Substitutions in a minibinder against a DjlA N-terminal domain protein

The target is a co-chaperone DjlA N-terminal domain-containing protein from the Bacteroidota/Chlorobiota group.

Target sequence: MEINQFTKDEKLALVGLIEHLLMADNVVSYEETEALRNVVSELGEHDYRSLIHDYKSIIENIDSFKQFLMNIERQEAREVIYGTLFEIAEADFFDENESELLDWLAKEWDLDISINKDETSI

Starting binder: LSERERREERKREIRERFRERFAEIISGFPEENREKLMELFDEYMEALDEDLPQGFLLFIFDLEVRFPDYFTEEQWDRLWKLFNELKRE

All structures and binding effects described here are computed, not measured.

1. What does p.Glu64Val + p.Trp80Val do to the starting binder, the first parent sequence? The pair is predicted to destabilize the complex. Glu64 forms a salt bridge with target Arg37, and Trp80 lies against target Leu22, Val28, Thr33 and Leu36. Valine offers neither the charge nor the broad ring, though the variant cannot be placed reliably enough to confirm either loss.

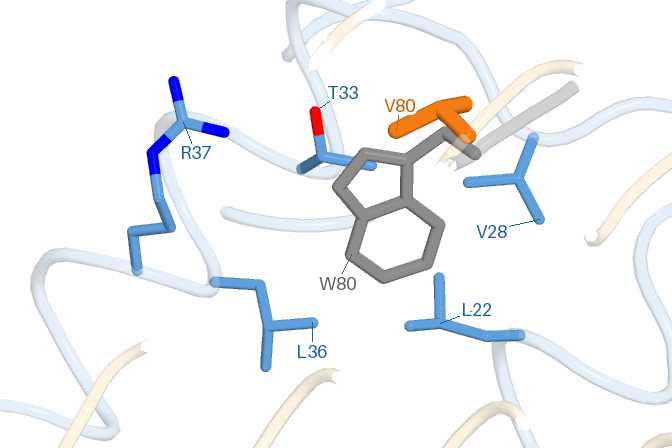
p.Trp80Val near target Leu22, Val28, Thr33 and Leu36, with the old side chain gray, the new one orange and target residues blue. Throughout, dashed lines are the polar contacts of just the one model drawn; only those that persist from model to model count as bonds in the text.

2. How does p.Leu40Ile + p.Glu43Lys fare in helix 2? It is predicted to destabilize the complex greatly, leaving no dependable pose. Leu40 only grazes target Arg49, whereas Glu43 forms a salt bridge with it. Lysine would plausibly turn that attraction into repulsion.

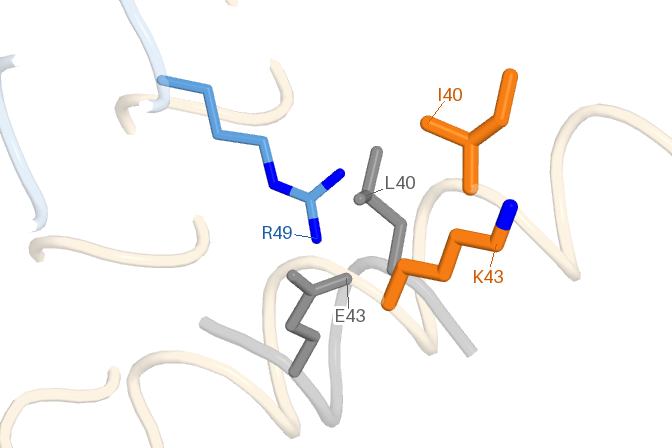
p.Leu40Ile and p.Glu43Lys near target Arg49.

3. What follows from p.Leu58Val + p.Arg66Leu in helix 3? Destabilization is predicted, and the binding mode becomes uncertain. Leu58 rests on target Ile52 and Tyr55, which the shorter valine may struggle to reach. Arg66 sits near the like-charged target Arg49 but pairs with target Glu45, a salt bridge leucine cannot make.

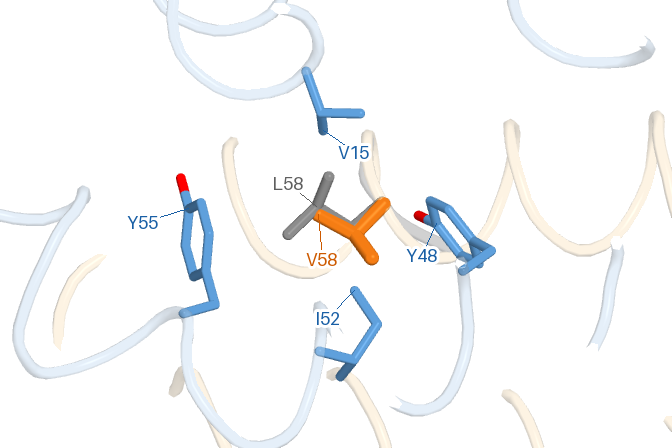
p.Leu58Val, overlaid on the parent's pose, near target Tyr48, Ile52 and Tyr55.

4. What happens with p.Gln54Asp + p.Asn84Ser? The complex is predicted to be strongly destabilized, with no trustworthy pose. Gln54 hydrogen-bonds to target Glu19 and Tyr55, and Asn84 to the backbone of target Val28. Both replacements are shorter, and aspartate would also bring negative charge toward Glu19.

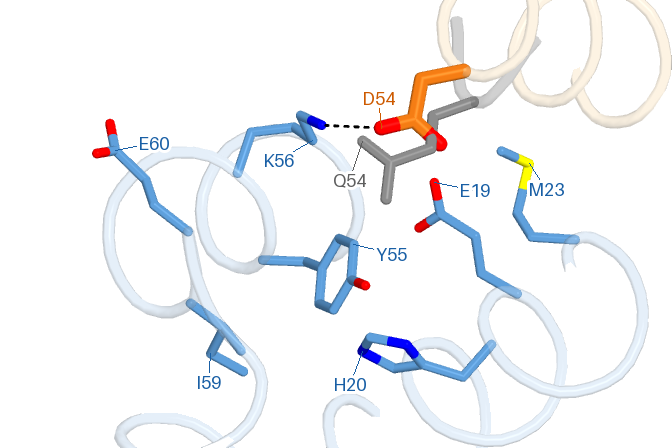
p.Gln54Asp near target Glu19, Met23 and Tyr55.

5. What does p.Ala47Glu + p.Leu48Phe do at the end of helix 2? It is predicted to stabilize the complex greatly, and the variant becomes the parent sequence. Ala47 offered a backbone hydrogen bond to target Lys56; Glu47 forms a salt bridge with target Arg49 and a hydrogen bond with His53. Leu48 touched target Tyr55, whereas Phe48 lies against His53. The binder shifts, and its Tyr44 leaves target Ile52 to hydrogen-bond with Arg49. An acid and an aromatic ring seem to suit this arginine and histidine patch, though their contributions cannot be separated.

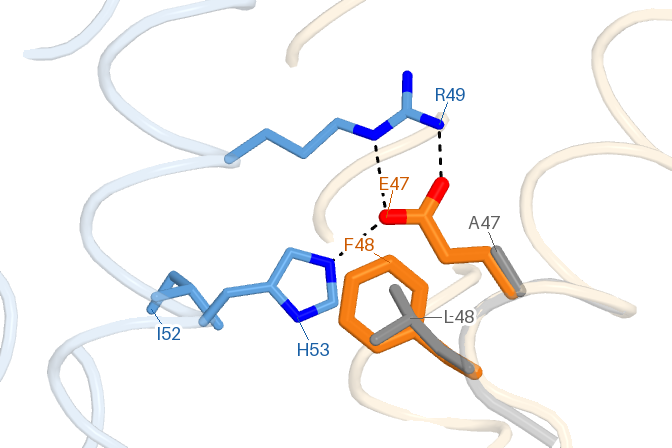
p.Ala47Glu and p.Leu48Phe near target Arg49, Ile52 and His53, with the old binder overlaid on the new pose.

6. How does this parent respond to p.Leu1Ser + p.Trp80Val? The prediction is a less stable complex. Neither residue at position 1 makes lasting contact with the target. Trp80 spans target Val28, Tyr30, Thr33 and Leu36, while valine reaches only Tyr30, so lost packing is the likely cause.

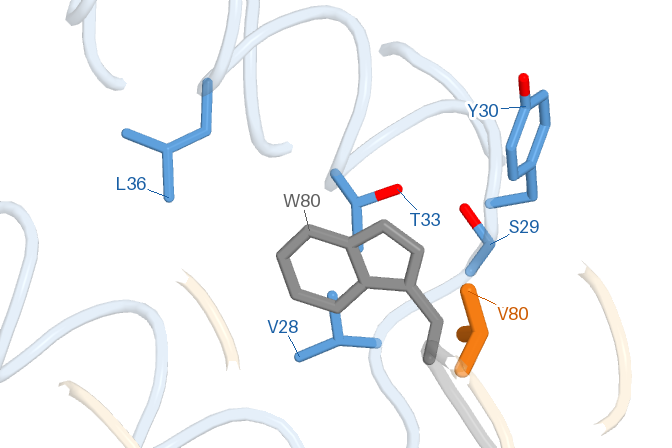
p.Trp80Val near target Val28, Tyr30, Thr33 and Leu36.

7. What is the effect of p.Phe61Val + p.Trp76Lys? Together they are predicted to destabilize the complex. Phe61 fits against target Leu36, Val40 and Tyr48; valine keeps the first two and touches Arg37 but loses Tyr48. Lys76 still meets target Tyr30, as tryptophan did. Giving up either aromatic ring could loosen the fit.

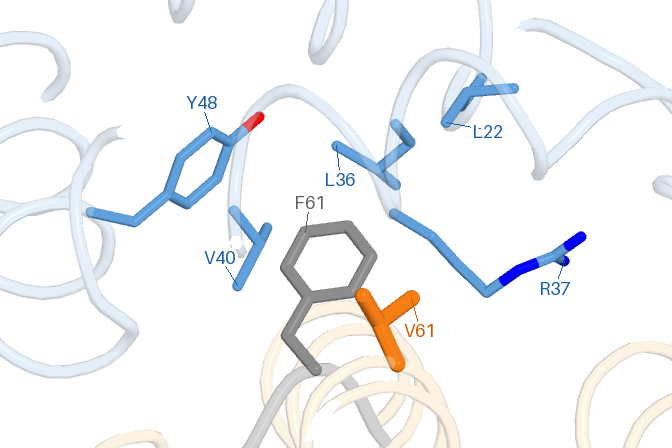
p.Phe61Val near target Leu36, Arg37, Val40 and Tyr48.

8. What comes of p.Trp80Pro + p.Asn84Leu in helix 4? A large destabilization is predicted. Of Trp80's target partners, proline keeps only Val28, and it may also distort the helix. Leu84 still touches target Val27 and Val28 but cannot make asparagine's hydrogen bond to the Val28 backbone. Farther away, binder Tyr44 and Glu47 lose their bonds to target Arg49.

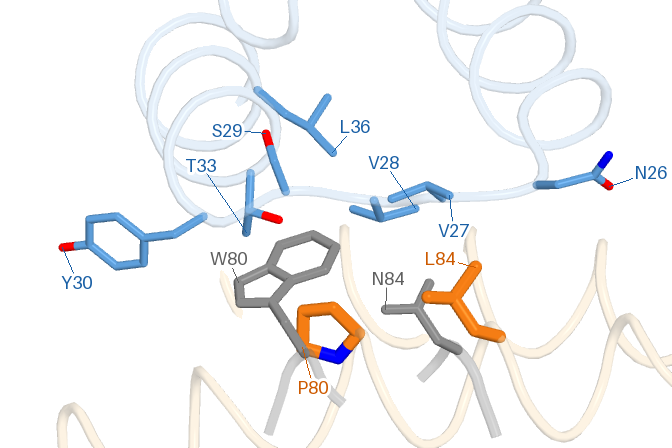
p.Trp80Pro and p.Asn84Leu near target Val27, Val28, Tyr30, Thr33 and Leu36.

9. Where does p.Phe61Gly + p.Asn84Asp lead? It is predicted to destabilize the complex severely, and no pose is convincing. Glycine removes the side chain that meets target Leu36, Val40 and Tyr48, and it favors helices poorly. Aspartate resembles Asn84 in shape but lacks the amide donor, which may matter beside the backbone of target Val28.

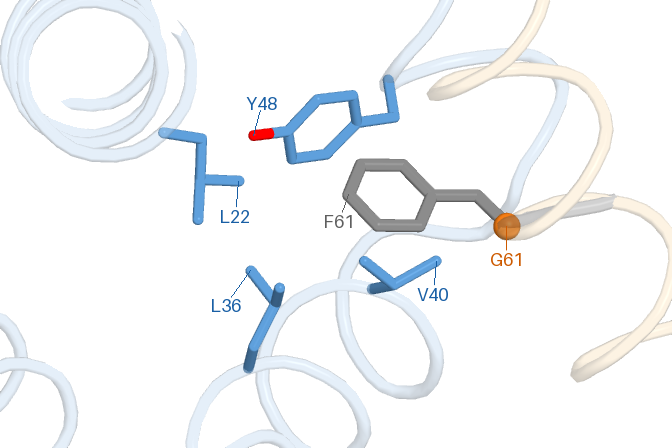
p.Phe61Gly, overlaid on the parent's pose, near target Leu22, Leu36, Val40 and Tyr48.

10. What about p.Phe48Met + p.Glu73Arg? The complex is predicted to lose stability. Met48 still touches target His53, and Arg73 still touches target Tyr30. The partners are unchanged, so the contacts do not explain the result.

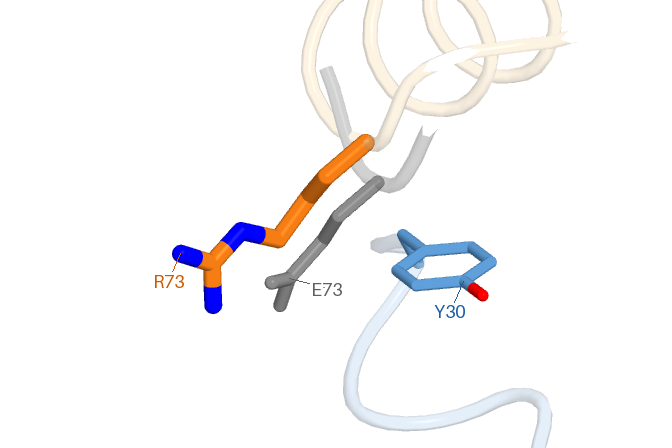
p.Glu73Arg beside target Tyr30.

11. What does p.Gln54Ile + p.Asp62Ala do in helix 3? Strong stabilization is predicted, and this variant becomes the parent sequence. Gln54 hydrogen-bonded to target Glu19 and touched Met23, Ile52 and Lys56; isoleucine gives up that bond and nestles against Glu19, Met23 and Lys56. Asp62 sat close to the like-charged target Glu45, while alanine keeps the contact without the charge. Nonpolar packing, relief of repulsion or both could account for the gain.

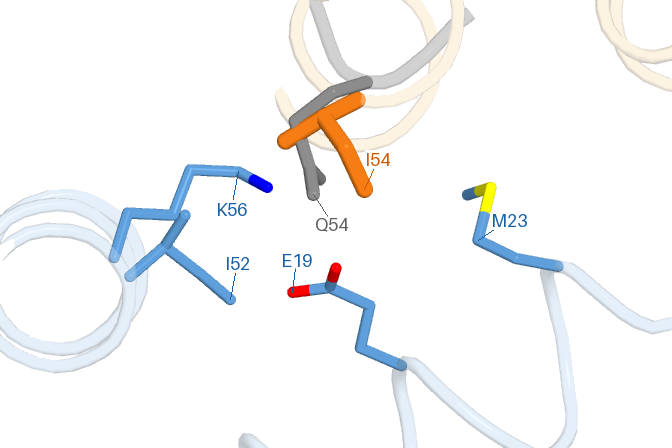
p.Gln54Ile near target Glu19, Met23, Ile52 and Lys56.

12. How does p.Glu64Val + p.Trp80Val behave in this parent? Here it is predicted to destabilize the complex greatly. Val64 retains glutamate's contact with target Arg37 and adds Thr33. Val80, however, keeps target Val28 alone, losing Tyr30, Thr33 and Leu36, which points to the missing ring as the likelier cause.

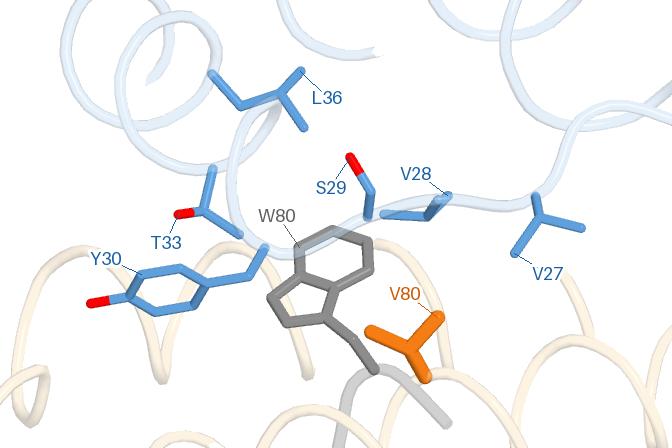
p.Trp80Val near target Val28, Tyr30, Thr33 and Leu36.

13. What results from p.Ala62His + p.Trp80Phe? The pair is predicted to destabilize the complex. His62 adds a hydrogen bond to target Glu45. Phe80 touches target Val28, Ser29 and Tyr30 but misses Thr33 and Leu36, and binder Glu43 loses its salt bridge with target Arg49. An aromatic ring at position 80 may need tryptophan's size as well.

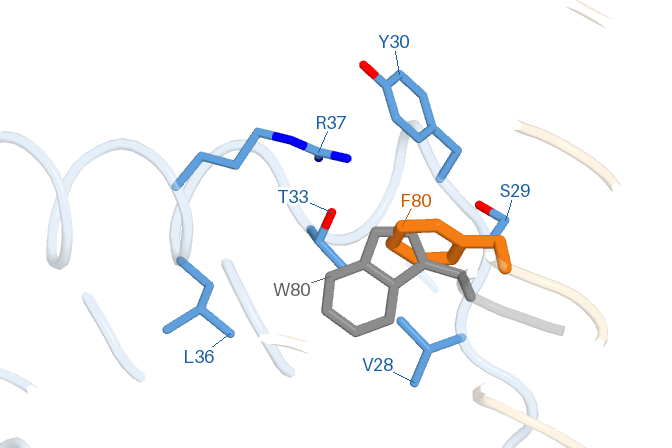
p.Trp80Phe near target Val28, Ser29, Tyr30, Thr33 and Leu36.

14. What does p.Leu1Ser + p.Met38Leu do? Predicted stability is essentially unchanged, and the parent sequence is kept. Neither position holds a contact with the target, before or after. This supports attributing the loss in trial 6 to p.Trp80Val.

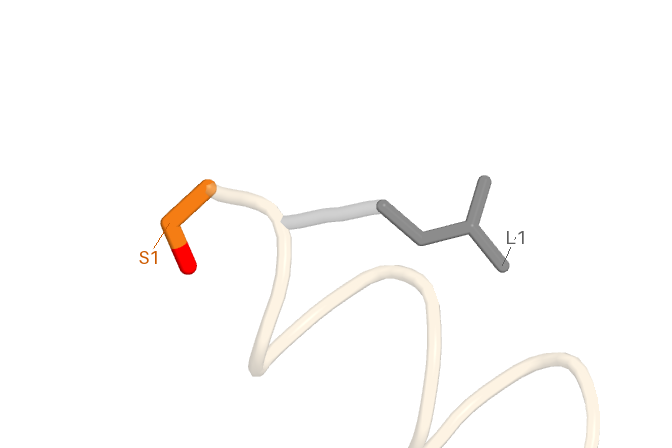
p.Leu1Ser, with the old binder overlaid on the new pose and no target residue near enough to draw.

15. How does p.Val65Asp + p.Trp80Val turn out? The complex is predicted to be much less stable. Val65 rests on target Glu45; aspartate leaves it, perhaps repelled, and merely brushes Arg37. Val80 only skims target Val28 and Tyr30, and binder Leu57 loses target Leu22 and Met23.

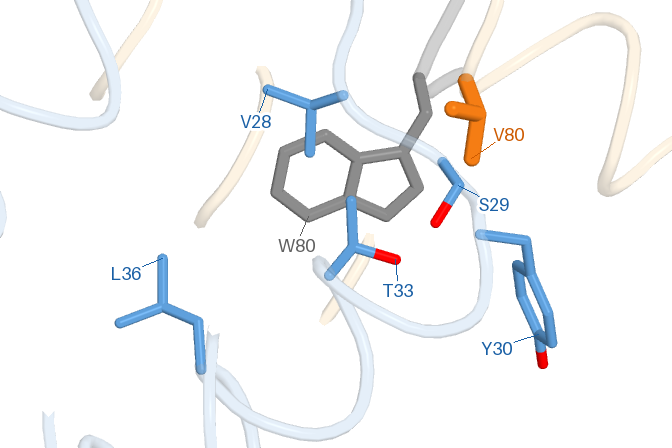
p.Trp80Val near target Val28, Tyr30, Thr33 and Leu36.

16. What happens with p.Pro53Ala + p.Trp80Val? Marked destabilization is predicted. Proline and alanine alike make only glancing contact with target Met23. Val80 retains just target Tyr30, and binder Leu57 again loses Leu22 and Met23, suggesting that the tryptophan also helps seat helix 3.

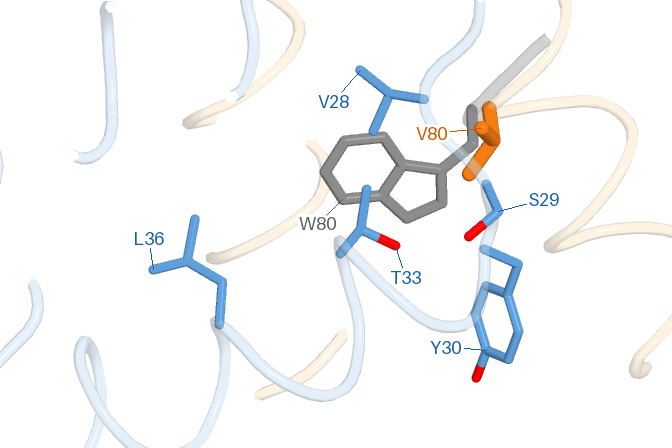
p.Trp80Val near target Val28, Tyr30, Thr33 and Leu36.

17. What is the effect of p.Trp76Lys + p.Trp80Val? It is predicted to destabilize the complex greatly. Lys76 scarcely reaches target Tyr30, where Trp76 rested, and Val80 keeps Tyr30 and Thr33 but loses Val28 and Leu36. A new salt bridge between binder Glu64 and target Arg37 apparently cannot make up for the lost packing.

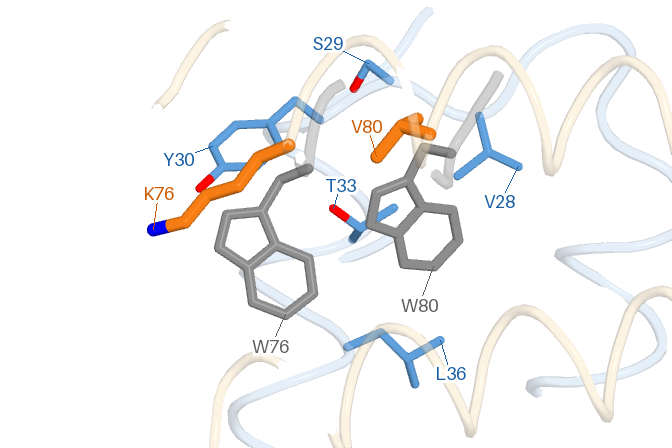
p.Trp76Lys and p.Trp80Val near target Val28, Tyr30, Thr33 and Leu36.

The best design overall comes from trial 11 and carries p.Ala47Glu + p.Leu48Phe + p.Gln54Ile + p.Asp62Ala. Its interface is modelled with confidence, and it is predicted to form a far more stable complex than the starting binder.

Final binder: LSERERREERKREIRERFRERFAEIISGFPEENREKLMELFDEYMEEFDEDLPIGFLLFIFALEVRFPDYFTEEQWDRLWKLFNELKRE

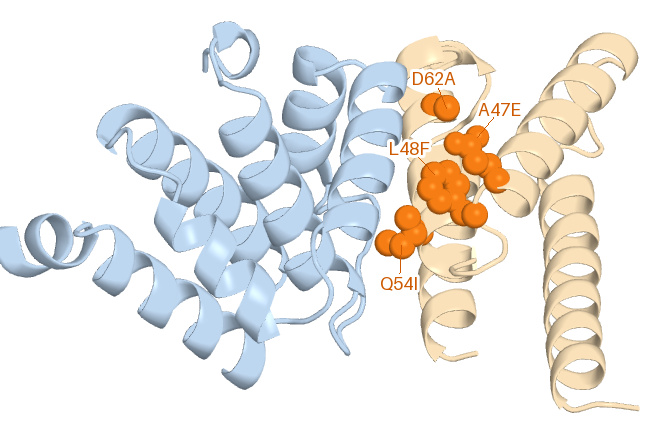
The final complex, with the target pale blue, the binder pale orange and the side chains that differ from the start as orange spheres.

The predictions favor large aromatic side chains on the target's hydrophobic surface: binder Trp80 across Val28, Tyr30, Thr33 and Leu36, and binder Phe61 against Leu36, Val40 and Tyr48. Binder Ile54, Leu57 and Leu58 extend this nonpolar packing. Around target Arg49 and His53, they favor acids at binder positions 43 and 47, with aromatic Tyr44 and Phe48 alongside. Opposite target Glu45, they favor uncharged Ala62 and Val65, and at the backbone of target Val28, the amide of binder Asn84.

They disfavor shrinking binder position 80 or 61, placing a positive charge at 43, losing the amide at 84, and bringing acids toward target Glu19 or Glu45 from positions 54, 62 or 65. Because every trial pairs two substitutions, these preferences are inferences, best supported for Trp80.